The target is a Fido domain-containing protein: MQLDTLVPVDQRPDADQLSAILDLCAWAHAEWIRIHPFANGNGRTARLWANSLALRYGLPPFIRLRPRPDNGYGDAGAKAMQGDWRPTAVVFQRLLDAFIEEH

The starting binder is a nanobody, numbered sequentially along its chain: QVQLQESGGGSVQAGGSLRLSCVASGSVSSIRVTDWYRQAPGKQRELVAGITSGGYTDYGDFVKGRFTISRDNAKNTVYLQMDSLKPEDTAVYYCAALARLSLYDRSRYWGHGTQVTVSS

Every structure and every effect on binding described here comes from computation, not experiment.

## Trial 1: D58N

Q: Does predicted binding rise after D58N, in CDR2?

A: Yes, it rises. The binder's Asp58 forms a salt bridge with target Arg94. Asn58 instead hydrogen-bonds to the target's Arg94, Asp75 and Gly72 backbone, and the backbones of binder Thr57 and Tyr59 engage target Lys79 and Asp75. A neutral amide, both donor and acceptor, probably suits this mixed-charge patch better than an acid. D58N is carried into the current lead.

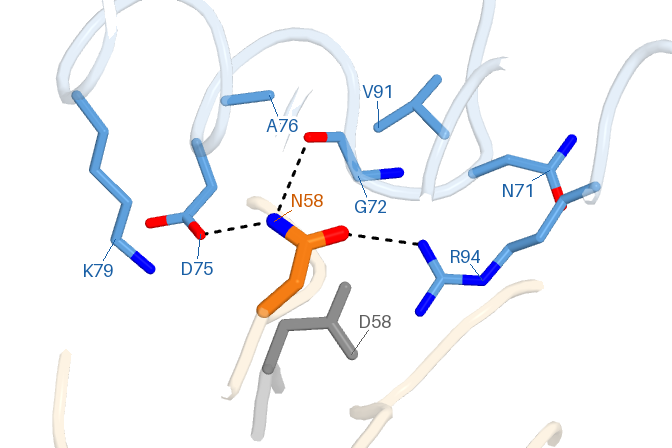
D58N near target Gly72, Asp75 and Arg94, with the old side chain gray, the new one orange and target residues blue. Dashes in these pictures mark polar contacts in a single prediction; the discussion ignores those that don't recur across predictions.

## Trial 2: A99S

Q: In what direction, if any, would A99S, in CDR3, move predicted binding?

A: It stays about where it is. Neither alanine nor serine makes lasting contact with the target, so the added hydroxyl apparently finds no partner there. Ala99 stays.

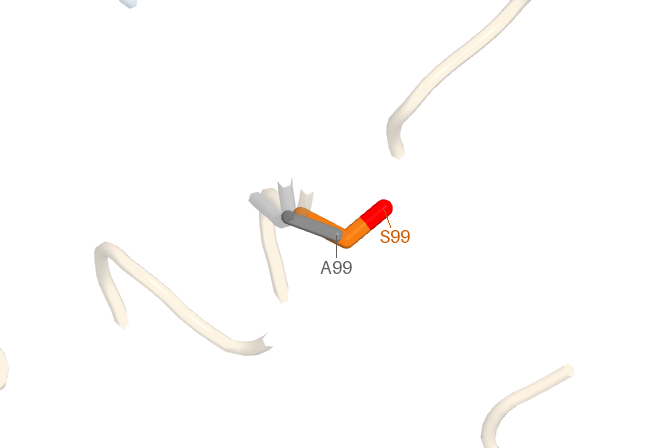
A99S, with no target residue close enough to be drawn.

## Trial 3: S107T

Q: What is the expected outcome of S107T, in CDR3, relative to the current lead?

A: Likely comparable binding. The binder's Ser107 only grazes target Asp97, whereas threonine hydrogen-bonds to it. The new bond may do little more than replace one to water, and the substitution is not kept.

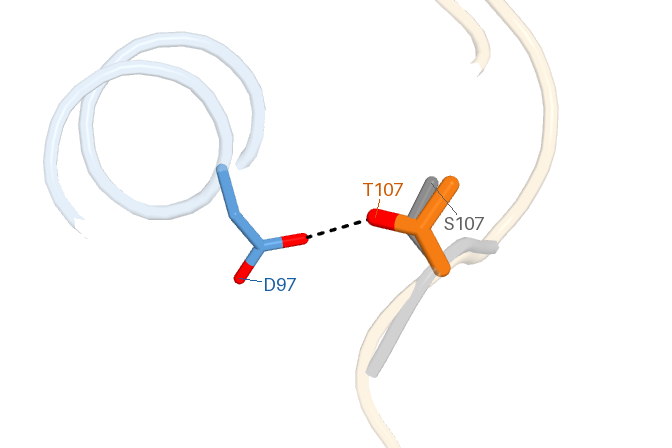
S107T beside target Asp97.

## Trial 4: L101N

Q: Is L101N, in CDR3, likely to harm binding?

A: No, it is predicted to help. The binder's Leu101 lies against target Leu18, Ser19 and Gln93, while asparagine just brushes Ala15. Some polar contacts go, but binder Val33 now meets target Gln93, and binder Tyr56 meets target Trp85 and Ala89. Giving up the leucine may let the whole nanobody settle differently. L101N joins the current lead.

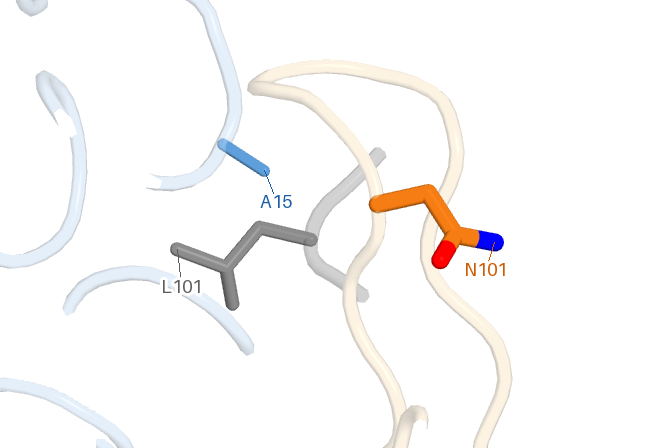
L101N near target Ala15, with the old binder laid onto the new pose.

## Trial 5: D105R

Q: What's the predicted binding outcome of D105R, in CDR3?

A: A reduction. The binder's Asp105 has no stable target contact, and arginine merely skims target Ile100. Meanwhile, binder Arg100 loses its hydrogen bonds to target Gln93 and its contact with Leu96. Another positive charge may unsettle this arginine-rich loop. Asp105 stays.

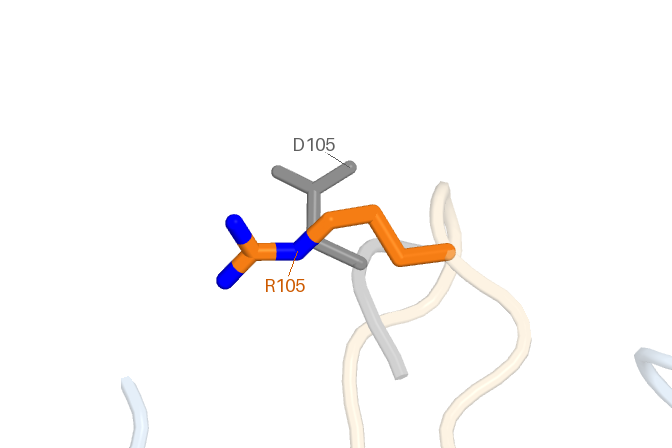
D105R, with no target residue near enough to be shown.

## Trial 6: T52Y

Q: Imagine the current lead with only T52Y, in CDR2. How would its predicted affinity compare?

A: It would be much lower. The binder's Thr52 rests against target Val90. Tyrosine keeps that contact and reaches target Arg86, hydrogen-bonding to its backbone. However, binder Tyr56 loses target Trp85 and Ala89, and binder Asn58 loses Pro87. The large ring seems to displace its neighbours, so Thr52 stays.

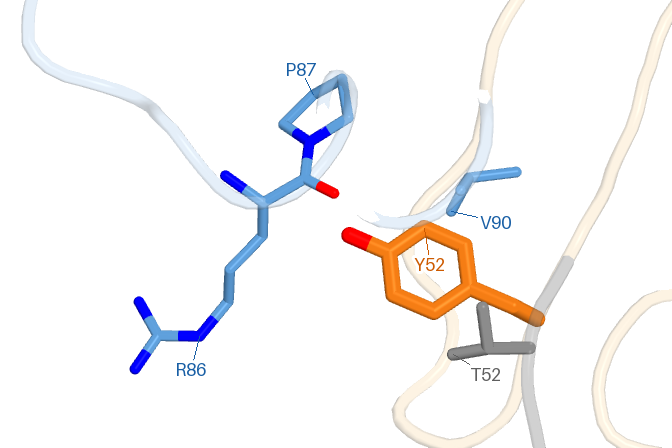
T52Y beside target Arg86, Pro87 and Val90.

## Trial 7: L103R

Q: Does predicted binding rise after L103R, in CDR3?

A: No, it falls sharply. The binder's Leu103 nestles against target Pro60 and Leu96. With arginine, the complex cannot be modelled reliably, so there are no new contacts to read. A charged group is probably a poor match for this hydrophobic patch. Leu103 stays.

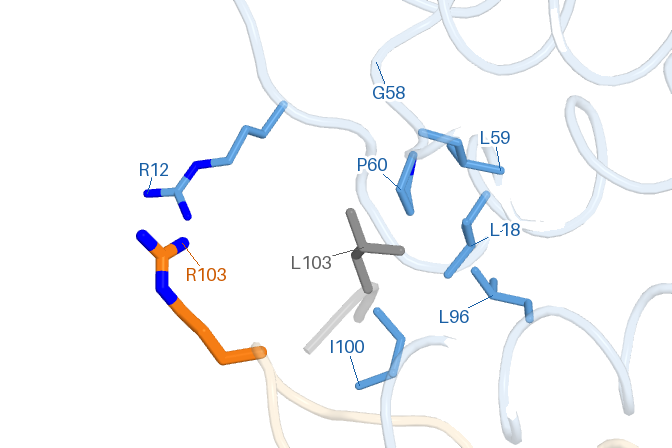
L103R laid onto the earlier design's pose, near target Leu18, Pro60, Leu96 and Ile100.

## Trial 8: Y104L

Q: Which way, if any, would Y104L, in CDR3, move predicted binding?

A: Downward. The binder's Tyr104 lies against target Ile100, whereas leucine meets Arg12 instead. Binder Arg100 trades target Gln93 and Leu96 for a salt bridge with Asp97. Despite new hydrogen bonds elsewhere, the loop seems to sit less well without the aromatic ring. Tyr104 stays.

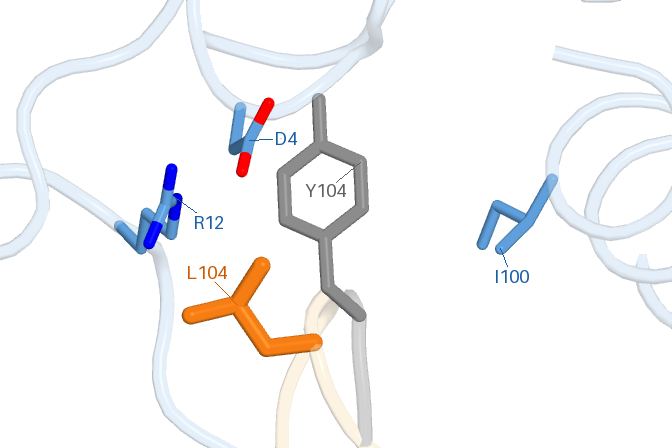
Y104L near target Asp4, Arg12 and Ile100.

## Trial 9: R106K

Q: How is R106K, in CDR3, expected to compare with the current lead?

A: Binding is likely impaired. The binder's Arg106 forms salt bridges with target Asp97 and Glu101. Lysine touches Glu101 but bridges to neither, and binder Arg100 again leaves target Gln93 and Leu96 for Asp97. Charge alone appears insufficient, perhaps because arginine's broad guanidinium group spans acids that lysine's amine cannot. Arg106 stays.

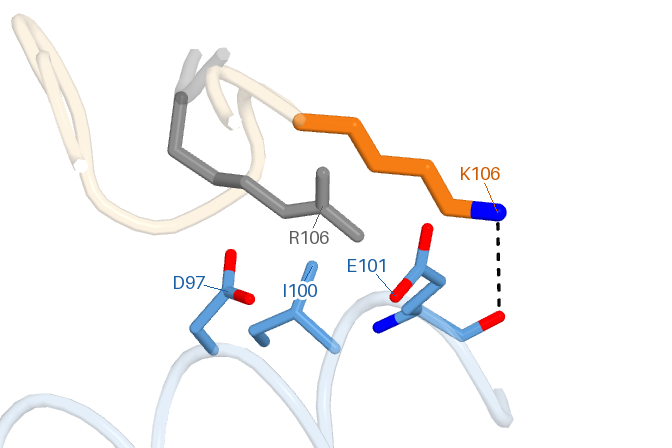
R106K near target Asp97, Ile100 and Glu101.

## Trial 10: N58D

Q: Is N58D, which restores the starting CDR2 residue, likely to harm binding?

A: Yes, the predicted harm is large. The binder's Asn58 hydrogen-bonds to target Gly72, Asp75 and Arg94 and touches Pro87 and Val90. Aspartate makes only the salt bridge to Arg94, and the backbone of binder Tyr59 lets go of target Asp75. As in trial 1, the amide does better, plausibly because Asp75 repels an acid. Asn58 stays.

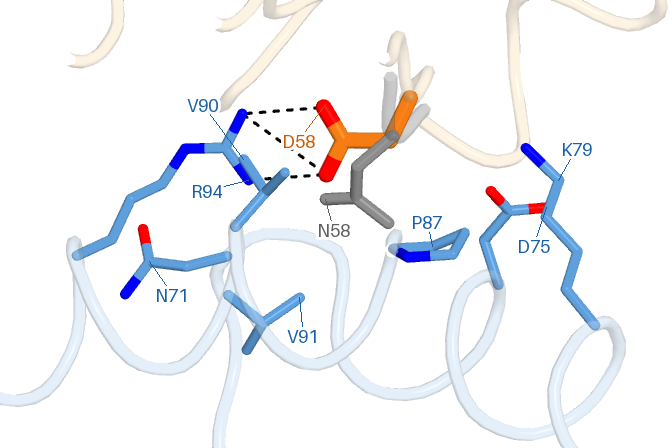
N58D near target Asp75, Pro87, Val90 and Arg94.

## Trial 11: Y59T

Q: What does Y59T, in CDR2, do to predicted binding?

A: It reduces it. The binder's Tyr59 hydrogen-bonds to target Asp75 through its backbone, and threonine keeps that bond and adds another. Farther away, binder Arg100 loses target Gln93 and Leu96. The local contacts do not explain the decline. Tyr59 stays.

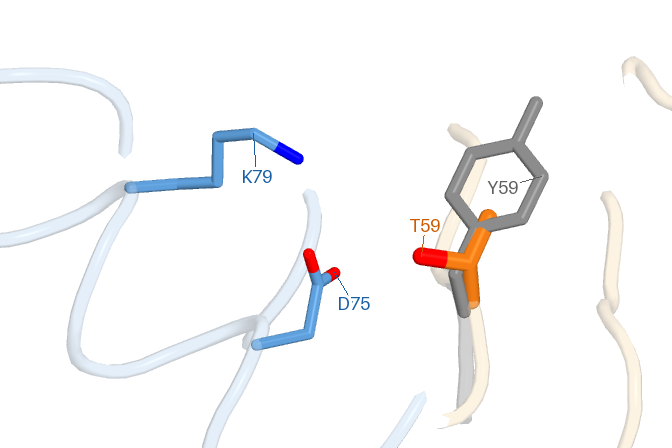
Y59T beside target Asp75 and Lys79.

## Trial 12: V33W

Q: Suppose a binder differs from the current lead only by V33W, in CDR1. How would its predicted affinity compare?

A: It would be far lower. The binder's Val33 fits against target Gln93, but the tryptophan variant yields no trustworthy binding arrangement. There is probably too little room for an indole against this helix. Val33 stays.

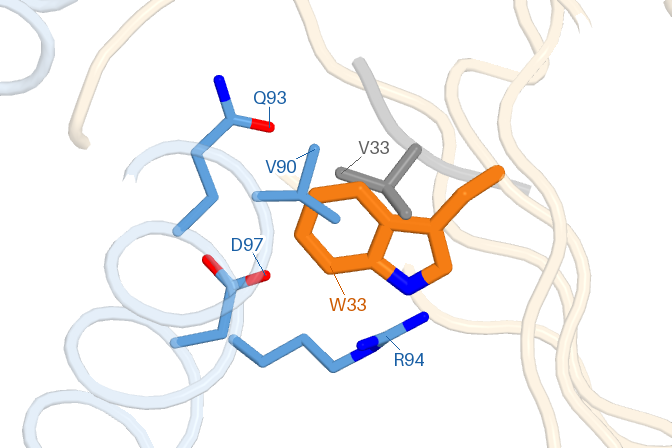
V33W near target Val90, Gln93, Arg94 and Asp97.

## Trial 13: D35W

Q: Is binding predicted to rise after D35W, in CDR1?

A: No, it drops steeply. The binder's Asp35 lies against target Arg94 and forms a salt bridge with it. With tryptophan, the binder's placement becomes uncertain. Lost charge pairing and added bulk may both contribute, and this trial cannot separate them. Asp35 stays.

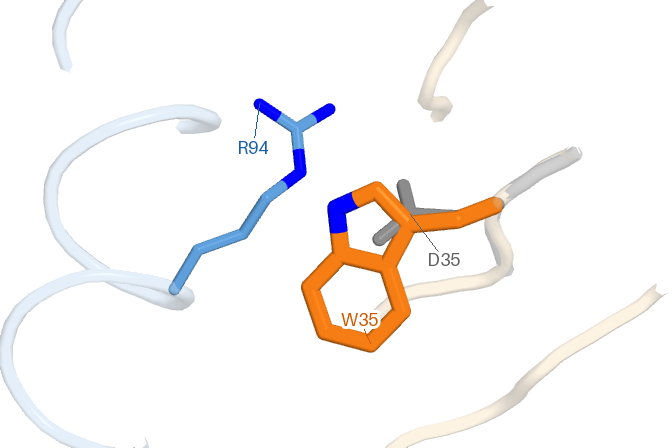
D35W laid onto the earlier design's pose, beside target Arg94.

## Trial 14: Y56M

Q: In what direction, if any, would Y56M, in CDR2, shift predicted binding?

A: Downward. The binder's Tyr56 covers target Trp85, Arg86 and Ala89. Methionine keeps Arg86 but moves toward Pro87 and Val90, which binder Asn58 and Thr52 respectively give up. A flexible chain seems to compete with its neighbours where the flat ring complements them. Tyr56 stays.

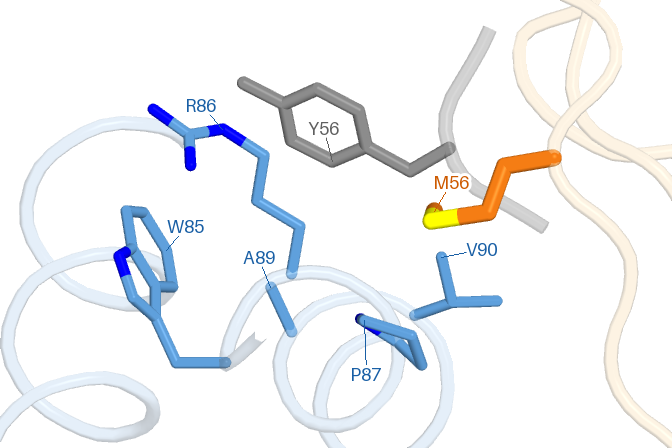
Y56M near target Trp85, Arg86, Pro87, Ala89 and Val90.

## Trial 15: R32S

Q: What is the expected outcome of R32S, in CDR1, against the current lead?

A: Likely improved binding. By now the binder's Arg32 only grazes target Ala15 and Gln93, and serine just brushes Gln93. The gains appear in CDR3, where binder Leu103 adds target Leu18 and Ile100, and binder Arg106 also reaches Ile100. Removing a long, underused side chain may let that loop sit closer. R32S joins the current lead.

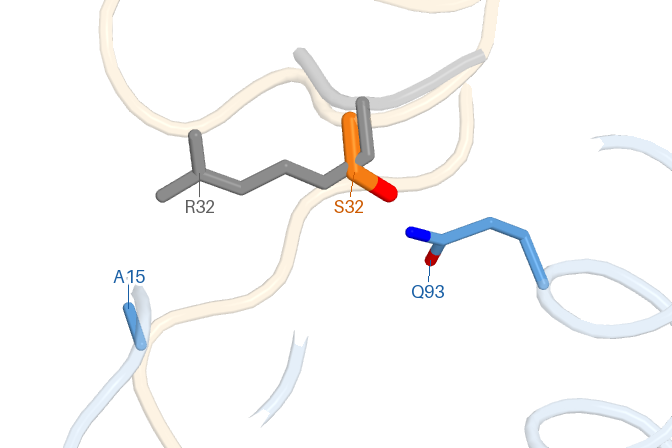
R32S near target Ala15 and Gln93.

## Trial 16: Y104P

Q: Is Y104P, in CDR3, likely to be harmful to binding?

A: Yes, the predicted loss is severe. The binder's Tyr104 leans on target Ile100, while proline makes no lasting contact. Binder Leu103 also loses target Pro60 and Leu96. Beyond removing the aromatic ring, as leucine does, proline restricts the backbone and may distort the loop. Tyr104 stays.

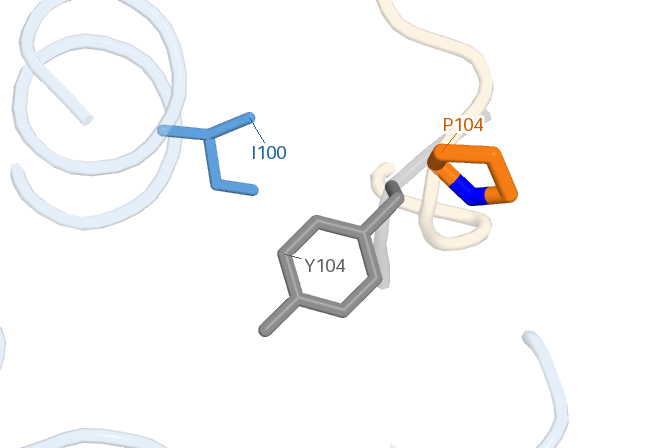
Y104P near target Ile100.

## Trial 17: G50E

Q: What's the predicted binding outcome of G50E, in CDR2?

A: A large reduction. The binder's Gly50 lightly touches target Val90 and Arg94, and the glutamate variant gives no dependable model of the complex. An acid could in principle pair with Arg94, but there is probably no room for one here. Gly50 stays.

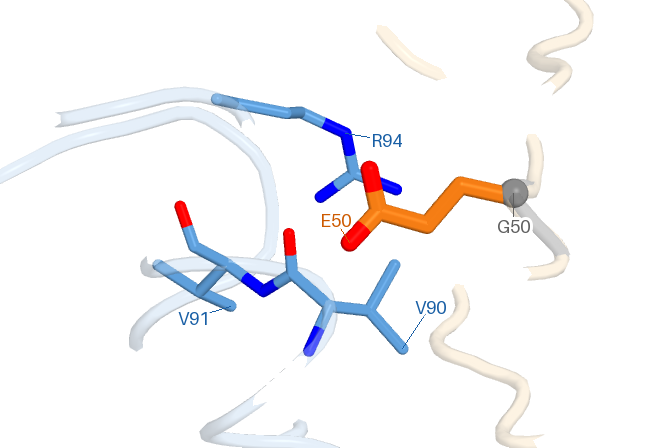
G50E laid onto the earlier design's pose, near target Val90, Val91 and Arg94.

## What the target asks of a binder

The best design overall carries R32S, D58N and L101N: QVQLQESGGGSVQAGGSLRLSCVASGSVSSISVTDWYRQAPGKQRELVAGITSGGYTNYGDFVKGRFTISRDNAKNTVYLQMDSLKPEDTAVYYCAALARNSLYDRSRYWGHGTQVTVSS

Its interface is modelled with confidence, and it is predicted to bind far better than the starting nanobody.

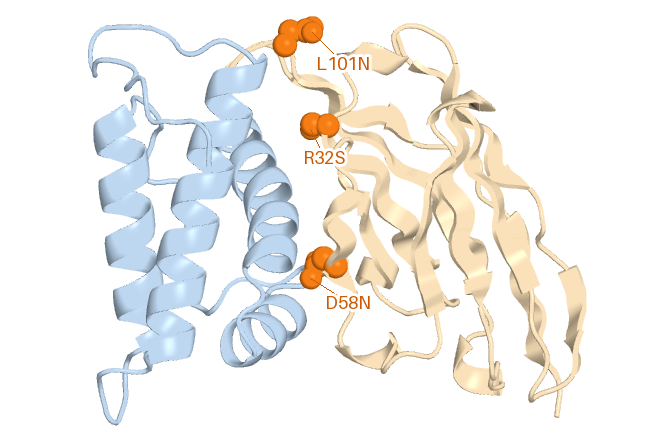
The final complex, with the target pale blue, the binder pale orange and the side chains that differ from the start as orange spheres.

Around target Arg94, the predictions favor an acid at binder position 35 and a neutral amide at 58, which also engages target Gly72 and Asp75. Nearby, they favor compact residues at binder positions 33, 50 and 52, and tyrosines at 56 and 59, with Tyr56 lying against target Trp85, Arg86 and Ala89.

In CDR3, they favor hydrophobic Leu103 against target Leu18, Pro60, Leu96 and Ile100, aromatic Tyr104 against target Ile100, and Arg106, which pairs with target Asp97, as does binder Arg108. Binder Arg100 loses its hydrogen bonding to target Gln93 in several poorer variants, so that contact seems worth preserving. At binder positions 32 and 101, smaller polar residues are preferred, apparently by letting other parts fit better.

The predictions argue against bulk at binder positions 33, 35, 50 and 52, an acid at 58, arginine at 103 or 105, proline at 104 and lysine at 106. They also give little reward for an extra hydrogen bond, especially when neighbouring contacts are lost along the way.